The starting design was a 64-residue minibinder that lay against a PIG-L deacetylase family protein from Devosia sp. Root635, meeting a largely helical surface with three helices and the adjoining loops.

Target sequence: MTKKTALIVSAHSADFVWRCGGAIALHAAKGYDVTVVCLSYGERGESAKLWKKEGMTLDVVKTERRKEAENAAKALDVHDIQFFDLGDYPLEMTREAKDRLVDVMRAVQPAFMMTHSKYDPYNTDHMYVSQWTLECRAIAQAW

Starting binder sequence: SIESLLFNGAIIPPPFPPNKNEKEDEEFDELYIKELVKELEDDPELYKLIKKKVEKAKKQISDY

Predicted structure:
């Protein structure tokens, strides 16, 4: 019997926690196998406290943000979290990145999905990710 | 609120193929959200568990 799956597409590595952490944890508790895809680490726009520490480089900030997201995912009972590292401010959804997201959607076969609202005037990355997720889903379901 | 614990600016994409109009898509989201909210309203121990997991997850994230 196939286990139900869920897929969350998060523009930055913290968004899935702030935006839908309760829904994620609830679906995991209901027996869903939850996958989170983070398109970026928020390394430029969401990491101010990390950048204040001595010795920080871009690679170190990304590593710390990845650890935070992995630990947060574990707290929500998510055991599959993936990082695309598409940049932050700007986040670039290349053709290759779209193909990769389509491949994840085809592999996961989600019964339930969440992503960002298409109306977020204070964070344009969220609006772009919302549009790109819908585009990729349409492609994934056509095949 | 229970609703804001579950969803805070996230959306559930409309079913594929999309419903014929935006009103049908909005009704789908609203019905599903109501079902999840009712599930937590009917199960206070589950609500407490979910809230604790979210708080633990939030503690892992550095803020600005």
């Amino acid at each position: 019997m196939t286990k139900k799956t869920a897929l969350i597409v998060s523009a930055h590595s913290a968004d899935f926690v702030w935006r839908c952490g309760g829904a994620i944890a609830l679906h995991a508790a209901k027996g869903y196998d939850v996958t989170v895809v983070c398109l970026s680490y928020g390394e430029r726009g969401e990491s101010a406290k990390l950048w204040k520490k001595e010795g920080m480089t871009l690679d170190v900030v990304k590593t710390e943000r990845r650890k935070e997201a992995e630990n947060a995912a574990k707290a929500l009972d998510v055991h599959d979290i993936q990082f695309f590292d598409l940049g932050d401010y700007p986040l670039e959804m290349t053709r290759e990145a779209k193909d990769r997201l389509v491949d994840v959607m085809r592999a996961v076969q989600p019964a339930f999905m969440m992503t960002h609202s298409k109306y977020d005037p204070y964070n344009t990355d969220h609006m772009y990710v919302s549009q790109w997720t819908l585009e990729c889903r349409a492609i994934a379901q056509a095949w | 609120s229970i609703e804001s614990l579950l969803f805070n600016g996230a959306i559930i994409p409309p079913p594929f193929p999309p419903n014929k109009n935006e009103k049908e898509d909005e009704e789908f989201d609203e019905l599903y959200i109501k079902e999840l909210v009712k599930e937590l309203e009917d199960d206070p121990e589950l609500y407490k568990l979910i809230k604790k997991k979210v708080e633990k997850a939030k503690k892992q994230i550095s803020d600005y």

The binder's Leu6, Leu36, Leu40, Leu46 and Ile50 gathered around target Leu26, while its Tyr32 rested on target His27 and Phe112. Its third helix ran past target Ala72 and Leu76, and a proline-rich loop reached target Arg137 and Gln141. However plausible, the structures and binding effects described here were computed, not measured. Each trial altered the best design so far, called the template.

## Trial 1: E22I and L40N

As a variant of the template, the design with E22I and L40N was predicted to be a weaker binder. Binder Leu40 had rested on target Leu26, whereas the polar Asn40 lay against target Lys30. The new Ile22 reached target Trp18, but the binder shifted and its first helix lost backbone hydrogen bonds to target Gly22 and Ala23. Either substitution could have been responsible, and neither was kept.

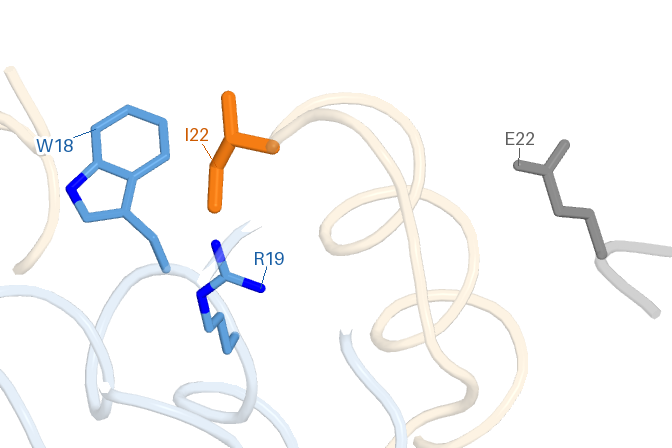
E22I, with the old binder laid onto the new pose, the old side chain gray, the new one orange, and target Trp18 and Arg19 blue. Here and below, any dashes link polar atoms that lie close in one sampled model; some don't hold up in repeat predictions, and the text doesn't count them.

## Trial 2: K58G and Y64L

With K58G and Y64L in place, the template was matched in predicted binding. Glycine gave up most of binder Lys58's contact with target Val17 and Trp18. The terminal leucine only grazed target Lys49, where tyrosine had leaned on target Glu46. These side-chain contacts seemed to contribute little, although a new one between binder Ile12 and target Arg137 may have compensated. The template was unchanged.

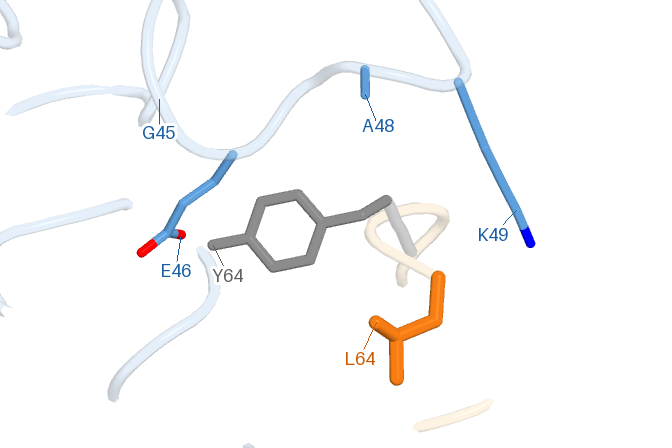
Y64L beside target Glu46 and Lys49.

## Trial 3: F16S and Y32F

When it came to F16S and Y32F, modelled binding stayed about where it was. Binder Ser16 replaced ring packing on target Gln141 with hydrogen bonding. Binder Phe32, lacking a hydroxyl, lost the hydrogen bond to target His27 but still lay against it and target Phe112. This suggested that the hydroxyl was dispensable. Neither substitution was carried forward.

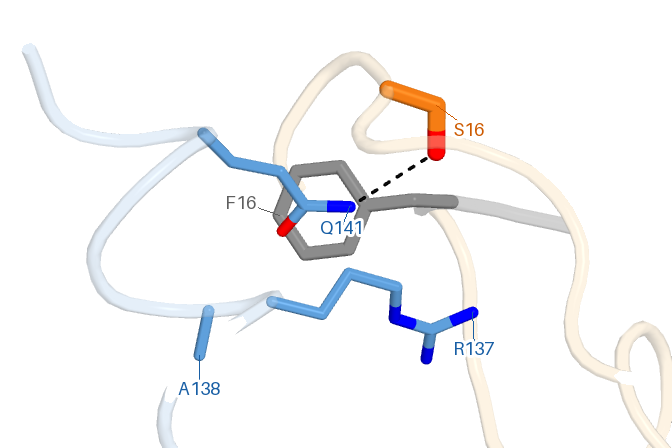
F16S near target Arg137 and Gln141.

## Trial 4: L5I and Q60L

On evaluation, the L5I and Q60L variant was predicted to bind about as strongly as the template. Binder position 5 held target Gly22 through a backbone hydrogen bond, which isoleucine supplied too. Binder Leu60 covered target Asn71 and Ala72 as glutamine had, so its greater hydrophobicity brought no new partner. The pair was set aside.

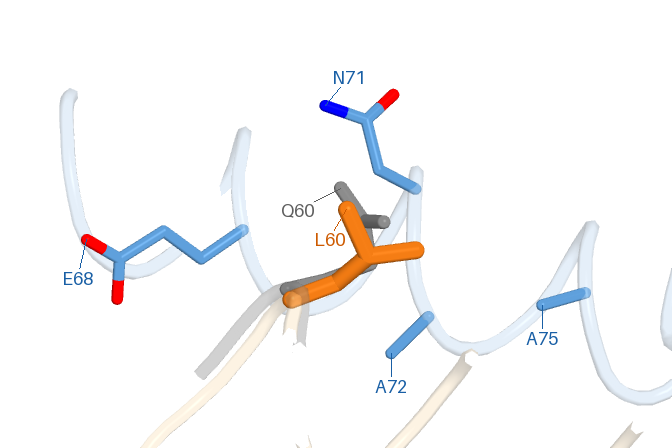
Q60L with target Asn71 and Ala72.

## Trial 5: Q60R

The Q60R variant was, by prediction, about as effective a binder as the template. Arginine preserved the packing on target Asn71 and Ala72, extended to target Ala75 and hydrogen-bonded to the backbone of that same asparagine. The extra contacts brought no evident benefit, and glutamine stayed.

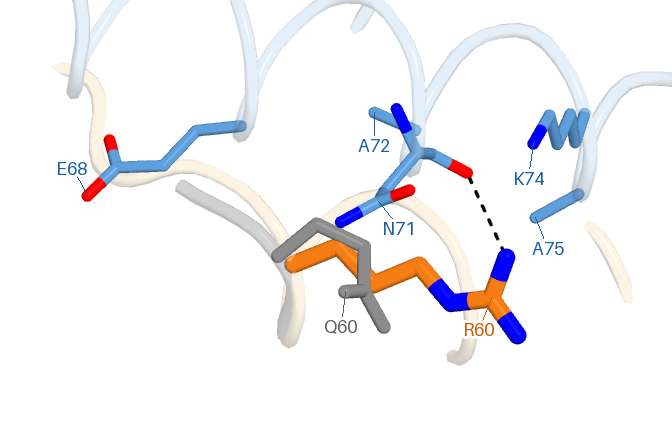
Q60R alongside target Asn71, Ala72 and Ala75.

## Trial 6: I12L and K58Q

Once I12L and K58Q were introduced, the template was outperformed in predicted binding. Binder Ile12, in a short strand, had only brushed target residues 112 to 114. Leu12 formed a backbone hydrogen bond with target Met113 and nestled against it and target Leu134. Leucine branches farther from the backbone than isoleucine, which may have suited this hydrophobic patch.

Binder Gln58 retained lysine's contacts with target Val17 and Trp18. Position 12 was thus the likelier source of the gain, although the trial did not separate the two. Both substitutions entered the template.

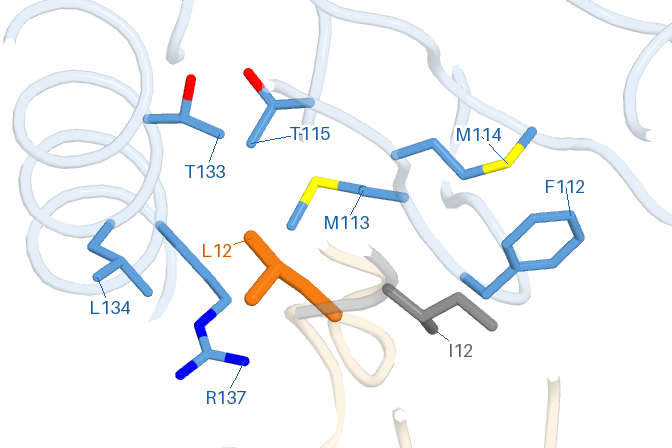
I12L among target Phe112, Met113, Met114 and Leu134.

## Trial 7: I50E

In the case of I50E, computed binding got worse. Ile50, in the binder's third helix, had fitted against target Gly22, Ala25 and Leu26. Glutamate kept only the latter two, and binder Leu6 also lost its hold on target Leu26. A charged group is costly to strip of water, and this nonpolar patch probably offered little in return. Isoleucine was retained.

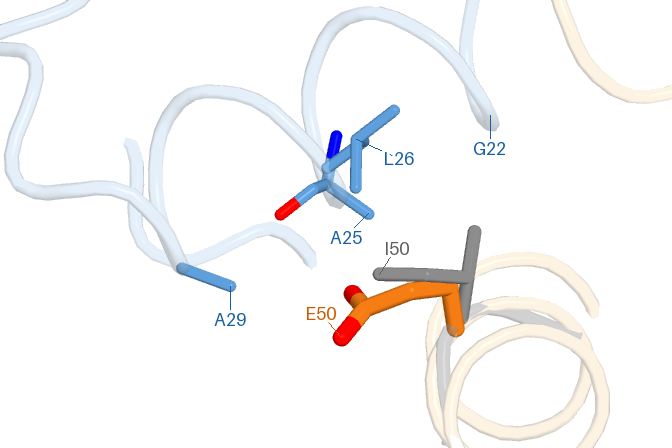
I50E facing target Gly22, Ala25 and Leu26.

## Trial 8: F16Q

F16Q was evaluated next and was expected to bind about as well as the template, in which binder Phe16 now lay on target Arg106, Gln109 and Ala140. Gln16 instead made a hydrogen bond from its backbone to target Gln141, and neighbouring binder Pro15 changed partners. The loop seemed to have alternative arrangements of similar value. The substitution was not adopted.

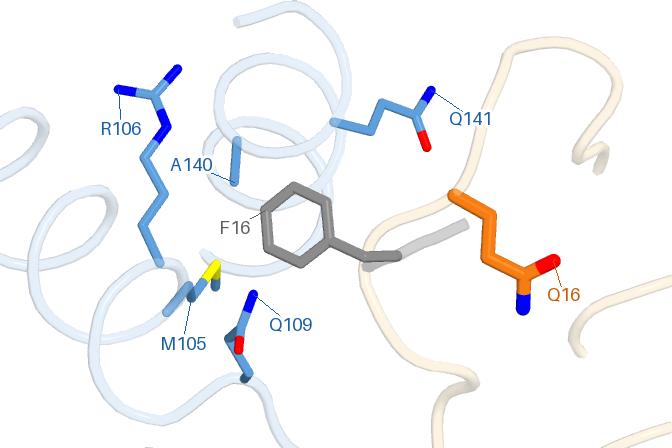
F16Q near target Arg106, Gln109, Ala140 and Gln141.

## Trial 9: E26D and Y32S

The variant carrying E26D and Y32S was a weaker predicted binder than the template. In the binder's second helix, Glu26 had scarcely reached target Lys118, and aspartate found no lasting partner. Binder Ser32 lost tyrosine's hydrogen bond to target His27 and its packing on target His27 and Phe112. Since phenylalanine had been tolerated, removal of the ring was the likeliest cause, though E26D could not be excluded. Both were discarded.

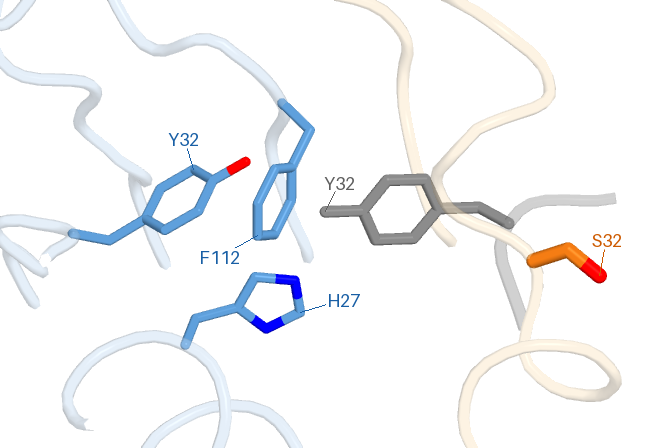
Binder Y32S with target His27, Phe112 and the target's own Tyr32.

## Trial 10: E39G

With E39G made, the design roughly matched the template in modelled binding. Glu39, in the binder's second helix, had touched target Lys30 and formed a salt bridge with it, and glycine did neither. Surface salt bridges often add little because water competes for both charges, which may have applied here. The template stood.

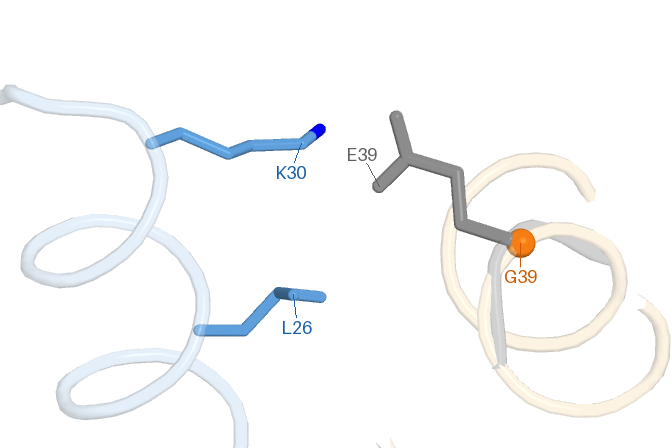
E39G beside target Leu26 and Lys30.

## Trial 11: N19D

As for N19D, predicted binding remained much the same. Binder Asn19 sat in a loop at the fringe of target Arg137 and Gln141. Aspartate only skimmed the glutamine and formed no salt bridge with the arginine, which also lost a hydrogen bond to the backbone of binder Pro13. Placing opposite charges nearby had not been enough to pair them, and asparagine stayed.

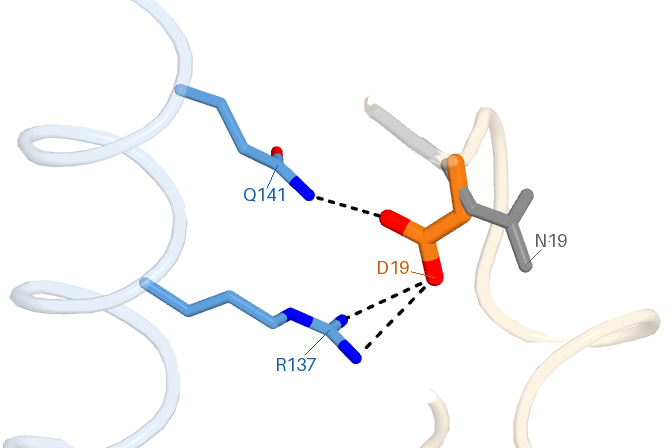
N19D near target Arg137 and Gln141.

## Trial 12: K20L and A57R

Evaluated together, K20L and A57R gave a design predicted to bind more weakly than the template. Binder loop position 20 made no persistent contact in either form. Binder Ala57 had tucked against target Ala72 and Leu76, whereas arginine lay on target Ala75 and Leu76, and binder Lys53, Gln58 and Gln60 each lost packing. The bulky side chain probably unsettled the third helix, although it was not tested alone. Neither substitution was kept.

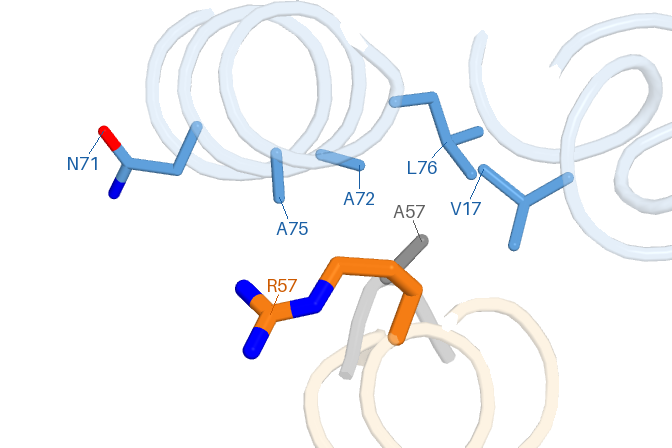
A57R opposite target Ala72, Ala75 and Leu76.

## Trial 13: P14I and N19D

As a variant of the template, the P14I and N19D design was predicted to be about equally effective. Binder Pro14 had touched target Ala111. Isoleucine, which has the backbone NH that proline lacks, made a backbone hydrogen bond with target Met113 and contacted it and target Arg137. However, binder Leu12 let go of target Met113, and binder Ala10 lost its hydrogen bond to target Thr115, so gains and losses may have cancelled. Binder Asp19 had no stable partner. The template was retained.

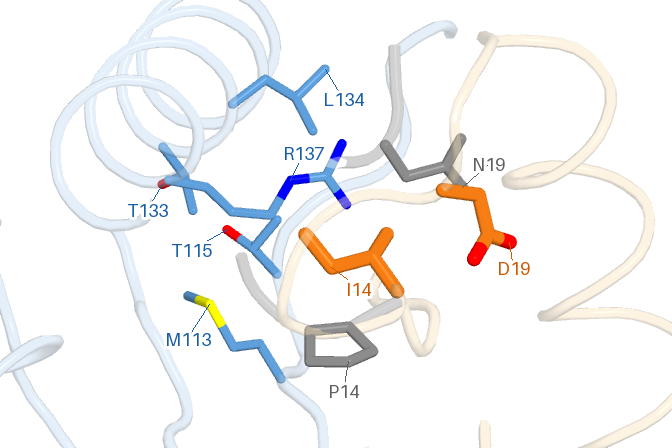
P14I and N19D, with the old binder laid onto the new pose, and target Met113, Thr115 and Arg137.

## Trial 14: D29T and Q58R

When D29T and Q58R went ahead, the template was matched in computed binding. Binder position 29, in the second helix, engaged the target in neither form, and binder Arg58 lay on target Val17 and Trp18 as glutamine had. The binder's strand lost backbone hydrogen bonds to target Met113 and Thr115, perhaps offset by new contacts from its Phe7 and Asn8. Neither substitution was taken up.

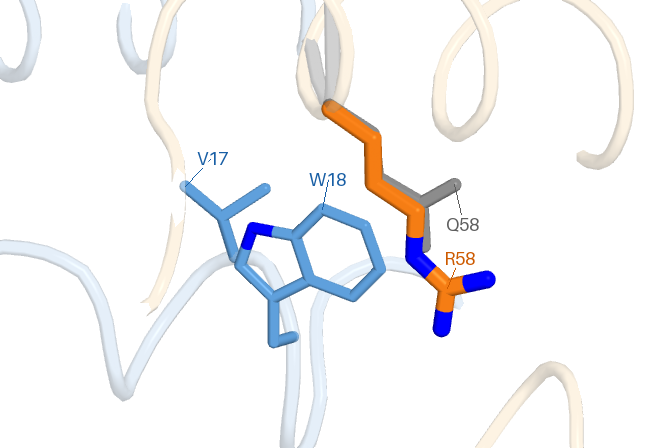
Q58R against target Val17 and Trp18.

## Trial 15: F16Y

For F16Y, predicted binding hardly moved. Tyrosine gave up binder Phe16's contacts with target Arg106, Gln109 and Ala140 and settled on no others, while binder Pro15 picked up target Ala140. Together with the serine and glutamine variants, this implied that the interface depended little on this side chain. Phenylalanine remained.

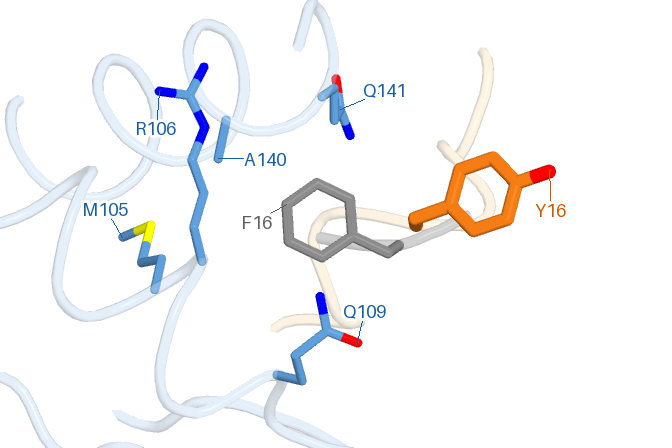
F16Y near target Arg106, Gln109 and Ala140.

## Trial 16: A10L

On evaluation, the A10L variant was predicted to bind more strongly than the template. Ala10, in the binder's strand, had offered only a backbone hydrogen bond to target Thr115. Leucine preserved it and added packing against target Thr115 and Lys118. Both are polar residues, but threonine's methyl group and lysine's methylene chain offer nonpolar surface, and covering that surface plausibly explained the gain. A10L joined the template.

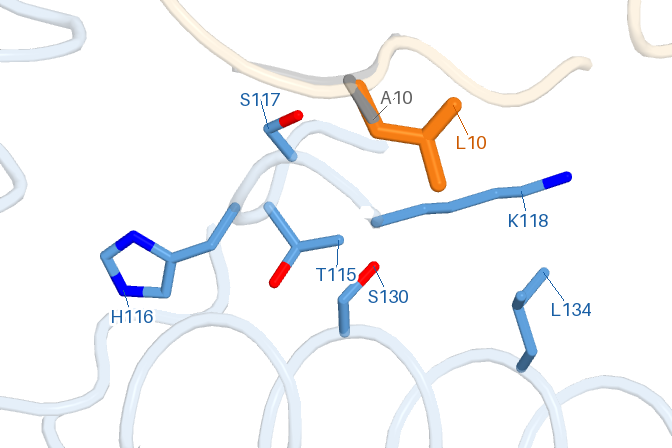
A10L beside target Thr115, Lys118 and Leu134.

## Trial 17: Q60N

The Q60N variant was about as effective a binder as the template in the prediction. The shorter amide still reached target Asn71 and Ala72, as every residue tried at this binder position had. Glutamine was left in place.

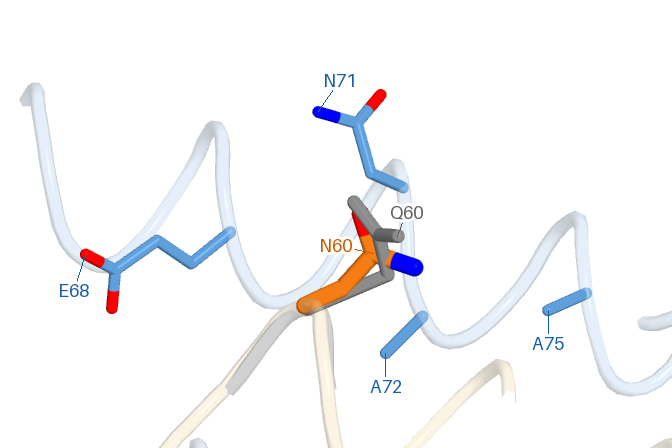
Q60N with target Asn71 and Ala72.

## The resulting design

The best design overall carried A10L, I12L and K58Q, and was predicted to bind far better than the starting design, with a confidently modelled interface.

Final binder sequence: SIESLLFNGLILPPPFPPNKNEKEDEEFDELYIKELVKELEDDPELYKLIKKKVEKAQKQISDY

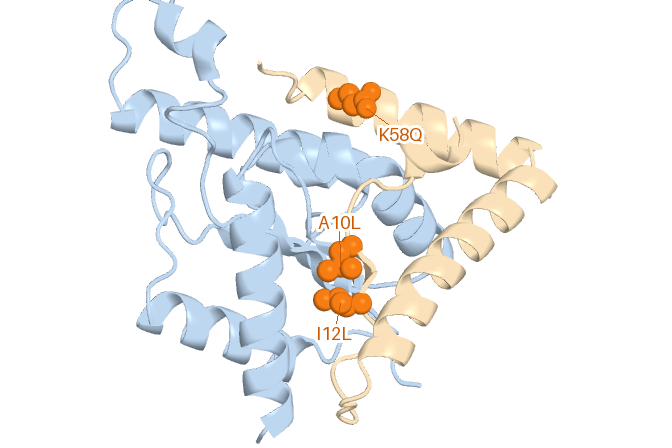
The final complex, with the target pale blue, the binder pale orange, and the side chains from A10L, I12L and K58Q as orange spheres.

Against this target, the predictions favored a binder strand that paired with the backbone of target Met113 and Thr115 and covered the adjacent surface with leucines. The evidence was direct for binder Leu10 and inferred for Leu12, which arrived with Gln58. They also favored hydrophobic side chains around target Leu26, namely binder Ile50 and probably Leu40. Paired substitutions further suggested an aromatic ring at binder position 32, against target His27 and Phe112, and a small residue at binder position 57, against target Ala72 and Leu76.

Binder positions 16, 19, 39, 58, 60 and 64 tolerated the replacements tried, and extra hydrogen bonds at 16 or 60 brought no predicted advantage. The changes to avoid, on this evidence, were charged or polar residues in the hydrophobic cluster, loss of the ring at binder position 32, and bulk at binder position 57.